# Shaping a nanobody against a cyanobacterial NTF2 family protein

The target is a nuclear transport factor 2 (NTF2) family protein from Cyanophyceae, the cyanobacteria, and the sequence used here may be one domain of it. The site is mainly a surface of β-strands, flanked by the end of a helix, where nonpolar side chains mix with glutamines and charged residues.

Target sequence: MKSAEVVAITQPESEIERQEERRYQAMLDNDLVTLERLLGEELRYIHSNALIDSKASYIASLKAGAVQYQQIVRENVLTKVYSETAVVTGRILMTAIVRGEVRYIDNVFVNVWAKQKQGWQLIHYQPTPISR

Starting nanobody: EVQLVESGGGTVQPGGSLRLSCEVSGTTSPNRVDGWDRQAPGKQRELVATINSKGNTVYADSVKGRFAISRDKDKNTVYLEMNNLKPEDTAVYYCDVRIINPSKFSPPRSWGQGTQVTVSS

This is the structural model for those sequences.
Amino acid sequence: MKSAEVVAITQPESEIERQEERRYQAMLDNDLVTLERLLGEELRYIHSNALIDSKASYIASLKAGAVQYQQIVRENVLTKVYSETAVVTGRILMTAIVRGEVRYIDNVFVNVWAKQKQGWQLIHYQPTPISR
Amino acid sequence: EVQLVESGGGTVQPGGSLRLSCEVSGTTSPNRVDGWDRQAPGKQRELVATINSKGNTVYADSVKGRFAISRDKDKNTVYLEMNNLKPEDTAVYYCDVRIINPSKFSPPRSWGQGTQVTVSS
């Protein structure tokens, strides 16, 4: 008998981390199709200046080119899954073009994901700007 | 650390074309945004175009459809193709490399000395 195969059990945190990477890659590529799948219909996307986008208004701003992400770097990322809810915290640094102006973003953040029929979707993003 | 050498400026008639080049050295970062800014006399410096490490481009509205930014990774060189030039494109053009440094907050800035583009009617 051969025991050459080990079936790895995928941890729920690893699935959330993959979805996070897909979302950030879609932001960089302006891949609205992927974002439509990854963003929940009840999304509250809070910006550093406390303005709030819905899923619809966030995607519309990307489609119009009002926000164009150029670089995204994360560190100190921690993922916790509680049944059908996941909380991701960390530091995020971004370069974005916002209405023709370069913006440099350095925040700590929280993302909340909810498990939906079609998979995990982001329902909340909230930053706290790092003051310097 | 990062060194930028700009070239390709000059004087052209309206409707003409120029190609700017920027040779980049002194960086090993694969995750960067290269770009071109310009400054006309008496005006603030403005963004013209950017290209990120994945090839995604952003253009100022005033140059869309006329300018094209590109990068040759083998030569570590950034180009700006400028077509259908207009007198309002007259400016000093600056090459620029932006790298996020997670170890400290140090936003990138223009590194080049600039190259003059003059569109004379």

Residues are numbered sequentially along each chain, without an antibody numbering scheme. Every structure and binding outcome here comes from computation, and none was measured.

The starting nanobody places CDR1 by the target's Q70 and Q71, CDR2 between its L28 and Q70, and CDR3 across the strands around its L93 and Y104. A script chooses the mutations, always in the binder, and each mutant is compared with the incumbent, the best design so far.

## 1. What do N56R, V58Y and S106R do together?

Predicted affinity falls sharply. In the incumbent's CDR2, N56 hydrogen-bonds to the backbone of target L28, and V58 rests against target Q68 and I97. S106, in CDR3, has no lasting contact. All three replacements are bulkier, but the mutant has no reliable modelled pose, so crowding is only a guess.

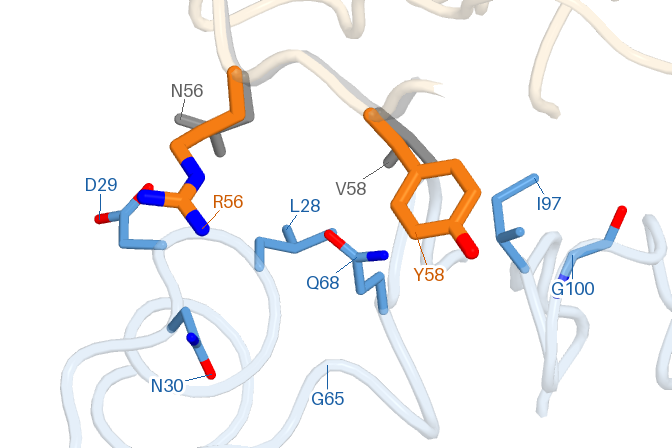
V58Y and N56R laid onto the incumbent's pose near target L28, Q68 and I97, with old side chains gray, new ones orange and target residues blue. Each close-up shows one of several predicted models, with close polar atoms joined by dashes; the text goes by what most predictions agree on, which may be fewer bonds.

## 2. How does R32Y fare with N56R?

The predicted effect is strongly negative. The binder's R32, in CDR1, only grazes target Q71, so it has little direct contact to lose. Again no dependable pose emerges. Suspicion falls on the shared N56R, though it has not been tested alone.

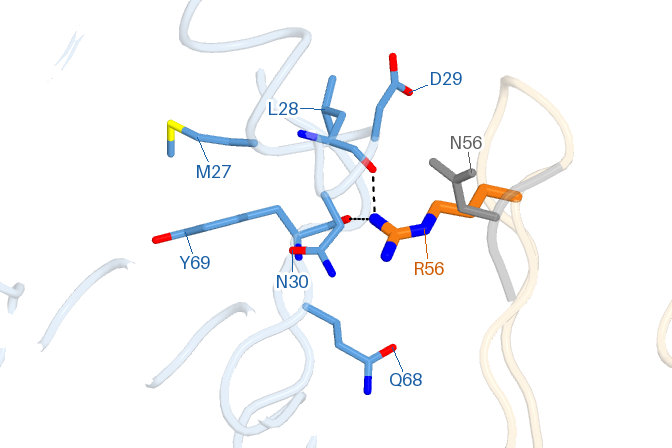
N56R beside target L28, D29, N30 and Q68.

## 3. What about N56R and S106R as a pair?

Here too, predicted affinity falls a long way, and the binder cannot be placed with confidence. Restoring the binder's V58 does not rescue the first mutant, so V58Y is not needed for that drop. The starting design remains the incumbent.

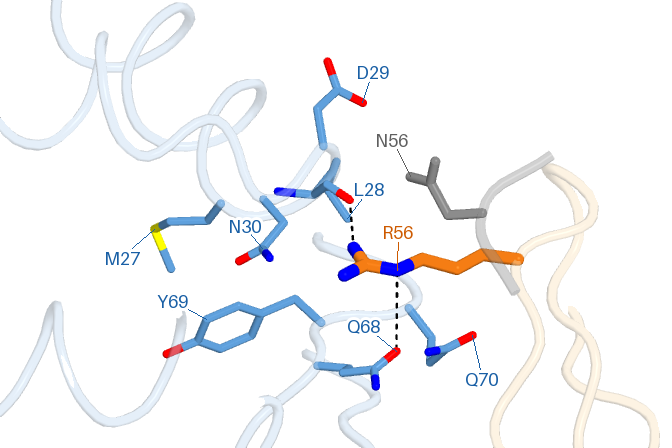
N56R with target L28, Q68, Y69 and Q70.

## 4. What happens when N56R is joined by P107F?

Predicted affinity rises sharply, and this mutant becomes the incumbent. The binder's R56 keeps the hydrogen bond to the target's L28 backbone, adds bonds to Q68 and the Y69 backbone, and lies against D29. In CDR3, P107 touched only target Y104, whereas F107 also reaches L93, T95, D106 and R132.

A broad nonpolar ring suits this stretch of sheet, and it may anchor a pose in which the long arginine can find partners. That is an inference, since P107F is not tested alone. Clearly, though, N56R can belong to a favorable combination.

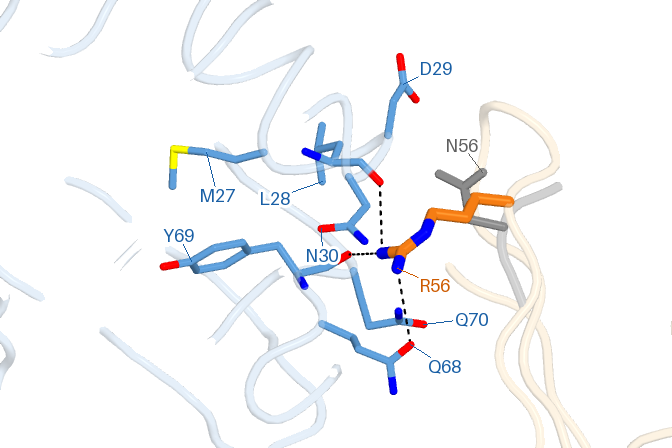
N56R among target L28, D29, Q68 and Y69.

## 5. Where do K54R, P102R and P108E lead?

The predicted effect is positive, and all three are carried forward. In CDR2, K54 only brushed the target's helix. R54 forms a salt bridge with D29, hydrogen-bonds to Q25 and leans on L28, as befits a longer side chain with more hydrogen-bond donors.

In CDR3, R102 keeps the proline's contact with target V73 but loses E75, and position 108 stays clear of the target. The binder's F105 also gains target V73, R74 and I92. The salt bridge is a plausible source of the gain, but the credit belongs to the set.

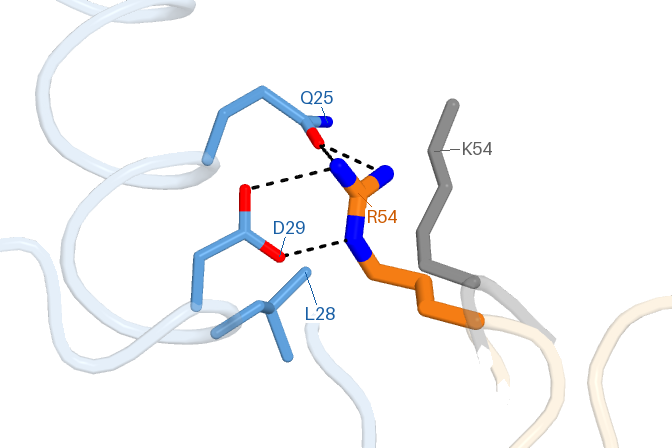
K54R next to target Q25, L28 and D29.

## 6. What follows from T50M and I100Y?

Predicted affinity falls steeply, leaving no trustworthy pose. The binder's T50, in CDR2, hydrogen-bonds to target Q70 and touches I97, while its I100, in CDR3, nestles against target Q71, V73 and L93. Methionine lacks threonine's hydroxyl, and tyrosine needs more room than isoleucine. Either change could be responsible.

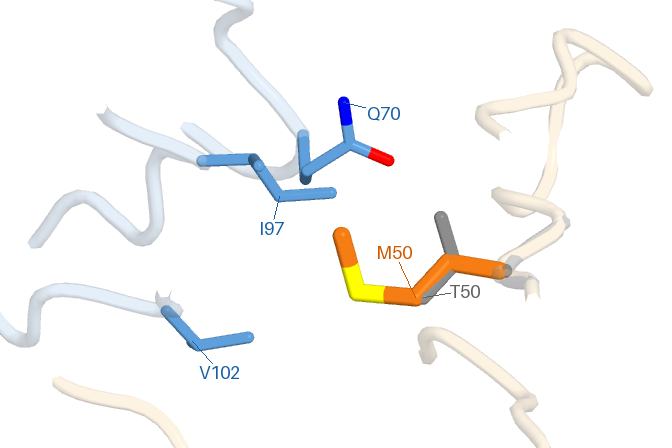
T50M laid onto the incumbent's pose, near target Q70, I97 and V102.

## 7. What is the effect of R56G with F105I?

The predicted effect is negative. Glycine at binder position 56 gives up the arginine's hydrogen bonds to target L28 and Q68, along with its contact with N30. In CDR3, F105 covered target V73, R74, E75, R91, I92 and L93, but isoleucine reaches only R91 and L93. Both mutations shrink the interface, and a few new contacts elsewhere apparently do not compensate.

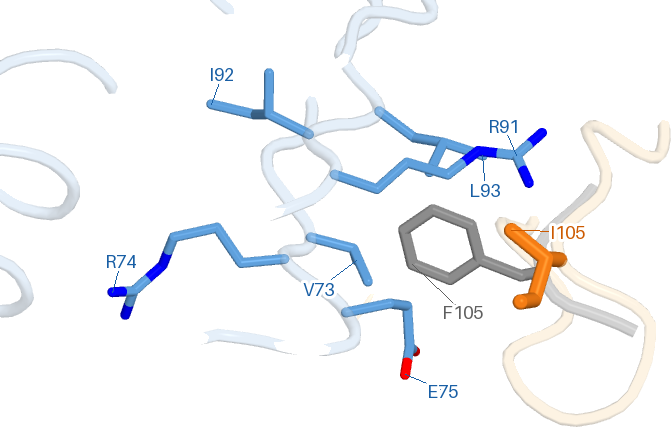
F105I by target V73, E75, R91 and L93.

## 8. How do R54L, R98M and I100Y compare with the incumbent?

Predicted affinity falls. The binder's L54 still touches target L28, but cannot bond to Q25 or D29. In CDR3, M98 retains the backbone hydrogen bond to target Q71 while losing the arginine's contacts with V102 and Y104. The binder's Y100 keeps only target V73. Lost polar bonds and poorer packing may both contribute.

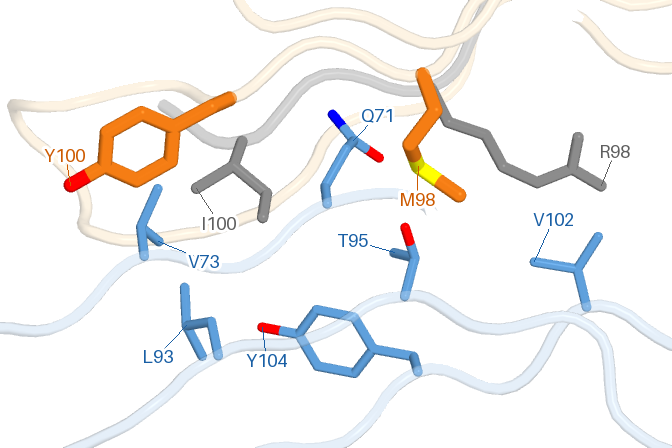
R98M and I100Y with target Q71, V73, L93, V102 and Y104.

## 9. Do N31D and F105M change anything?

Predicted affinity is about unchanged, so the incumbent stays. In CDR1, D31 preserves the backbone hydrogen bond to target Q71, which needs no particular side chain, and also touches V73. The binder's M105 lies on target V73, E75 and L93 and makes a backbone hydrogen bond to R91. A long, flexible, nonpolar side chain seems able to stand in for the ring, at least alongside N31D.

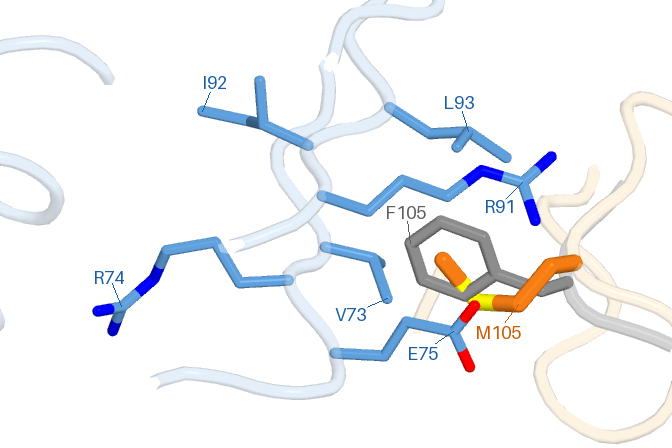
F105M against target V73, E75, R91 and L93.

## 10. What comes of pairing R54L with I100V?

For this pair the predicted effect is negative. Leucine at binder position 54 again forfeits the bonds to target Q25 and D29. Valine, a carbon shorter than the binder's I100, holds on to target V73 but loses Q71 and L93. The hydrogen bond from binder T50 to target Q70 also disappears. Both R54L mutants do worse, which fits a useful salt bridge, but both also alter position 100.

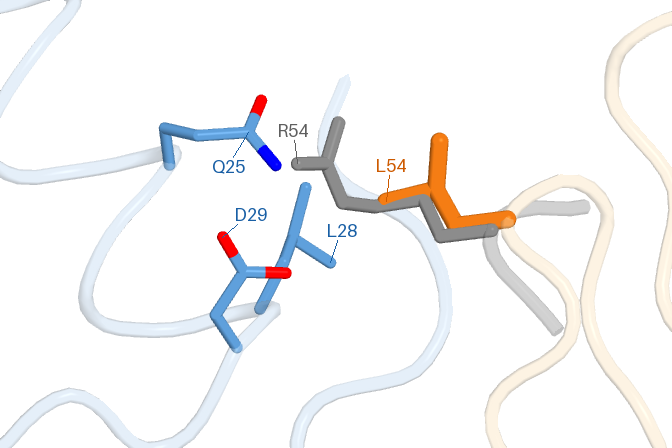
R54L beside target Q25, L28 and D29.

## 11. How does the binder respond to F105D and F107L?

There is a large fall in predicted affinity, and no convincing pose. The incumbent's F107 now lies across target L93, M94, T95, Y104 and I105, next to the patch under its F105. Leucine offers less surface, and aspartate would put a negative charge near target E75 and L93. Losing both rings probably undermines much of CDR3's hold.

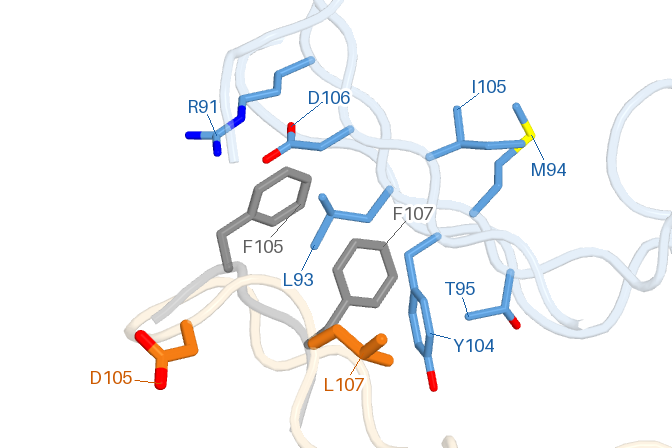
F105D and F107L laid onto the incumbent's pose, near target R91, L93, T95 and Y104.

## 12. What do V58Y and S106R do in this background?

Predicted affinity rises, and the mutant takes over as incumbent. The binder's Y58 stays on target I97 but lets go of Q68, while its R106 skims L93 much as serine did. These contacts do not explain the gain.

Neighboring residues may matter more. Binder T57 gains a backbone hydrogen bond to target Q68 as R56 loses its own bond there, and binder R98 trades its bond to target Y104 for bonds to Q70 and T95. Both mutations were in the first mutant, so their effect evidently depends on the surrounding sequence.

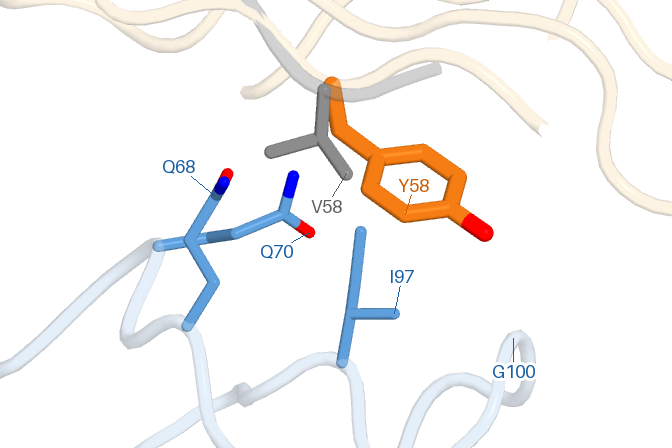
V58Y near target Q68, Q70 and I97.

## 13. What results from R98P and I99V?

The predicted effect is large and negative. The binder's P98 still shows a backbone hydrogen bond to target Q71 and touches Y104, but it loses V102 and the side-chain bonds to Q70 and T95. Proline may also constrain the base of CDR3. The binder's I99 hardly met the target, and valine makes no lasting contact. R98P looks the likelier cause, although I99V could affect the loop's shape.

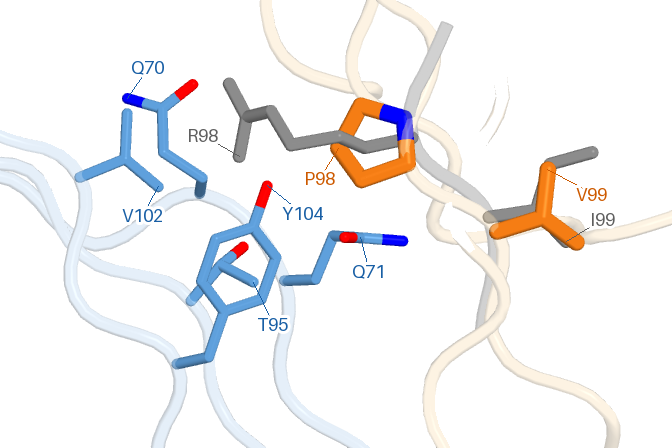
R98P and I99V with target Q70, Q71, T95 and Y104.

## 14. How do T50Q, Y58S and F105H work out?

Together they make predicted affinity fall. The binder's Q50 touches target I97 but lacks the threonine's hydrogen bond to Q70, and S58 makes only glancing contacts. The binder's H105 bonds to target E75 and touches R91, but leaves V73, R74, I92 and L93. One polar bond may be a poor exchange for that packing, though CDR2 also rearranges, with R56 losing target L28.

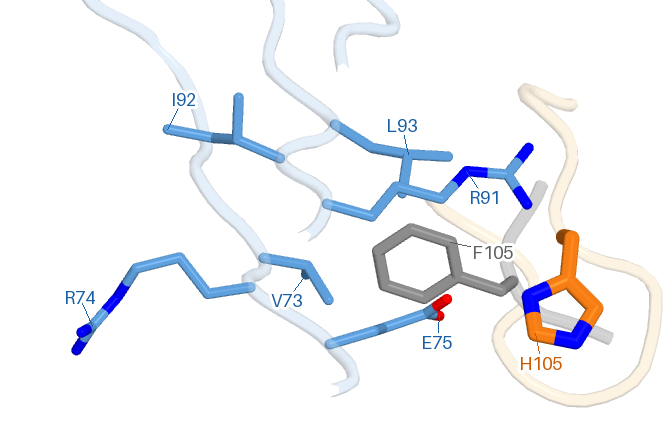
F105H by target V73, E75, R91 and L93.

## 15. What about N52H, I100F and R106N?

The predicted effect is negative. In CDR2, H52 bonds to the backbone of target L28, where asparagine bonded to that of Q70. The binder's F100 keeps target V73 and L93 but loses Q71, and N106 remains marginal. Binder T57 also loses its bond to target Q68. Every modelled replacement for I100 has lost Q71, suggesting that isoleucine's shape fits well, though none was tested alone.

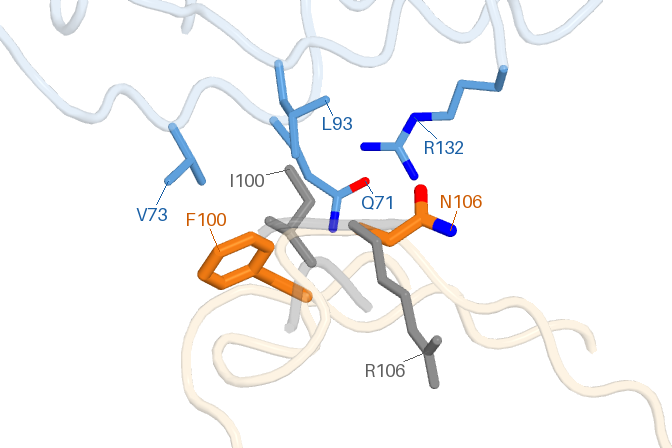
I100F and R106N near target Q71, V73, L93 and R132.

## What the target wants from a binder

The best design overall is mutant 12, carrying K54R, N56R, V58Y, P102R, S106R, P107F and P108E. Its interface is modelled with confidence, and its predicted affinity is far above that of the start.

Final nanobody: EVQLVESGGGTVQPGGSLRLSCEVSGTTSPNRVDGWDRQAPGKQRELVATINSRGRTYYADSVKGRFAISRDKDKNTVYLEMNNLKPEDTAVYYCDVRIINRSKFRFERSWGQGTQVTVSS

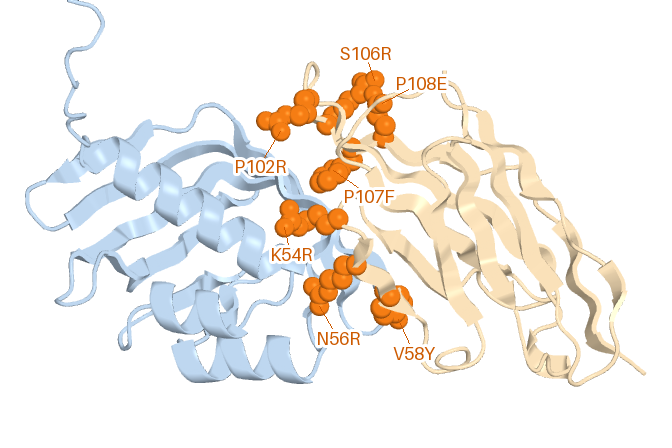
The final complex, with the target pale blue, the binder pale orange and side chains that differ from the start as orange spheres.

On the target's sheet, the predictions favor broad nonpolar cover from CDR3: phenylalanine at binder position 107 over target L93, T95 and Y104, phenylalanine or perhaps methionine at 105 over V73 and L93, and isoleucine at 100 against Q71, V73 and L93.

Beside that patch, they favor hydrogen-bonding side chains. The binder's R98 reaches target Q70 and T95, its compact T50 and N52 bond to Q70, and its R54 and R56 engage D29 and the L28 backbone. Binder Y58 supplies packing on target I97, while positions 106 and 108 add little direct contact.

The predictions disfavor combinations that put small or polar residues at binder position 105, shrink 107, resize 100, enlarge 50, or remove the arginines at 54, 56 or 98. These preferences come from grouped mutations and depend on context: N56R is favorable here only in designs that also carry F107.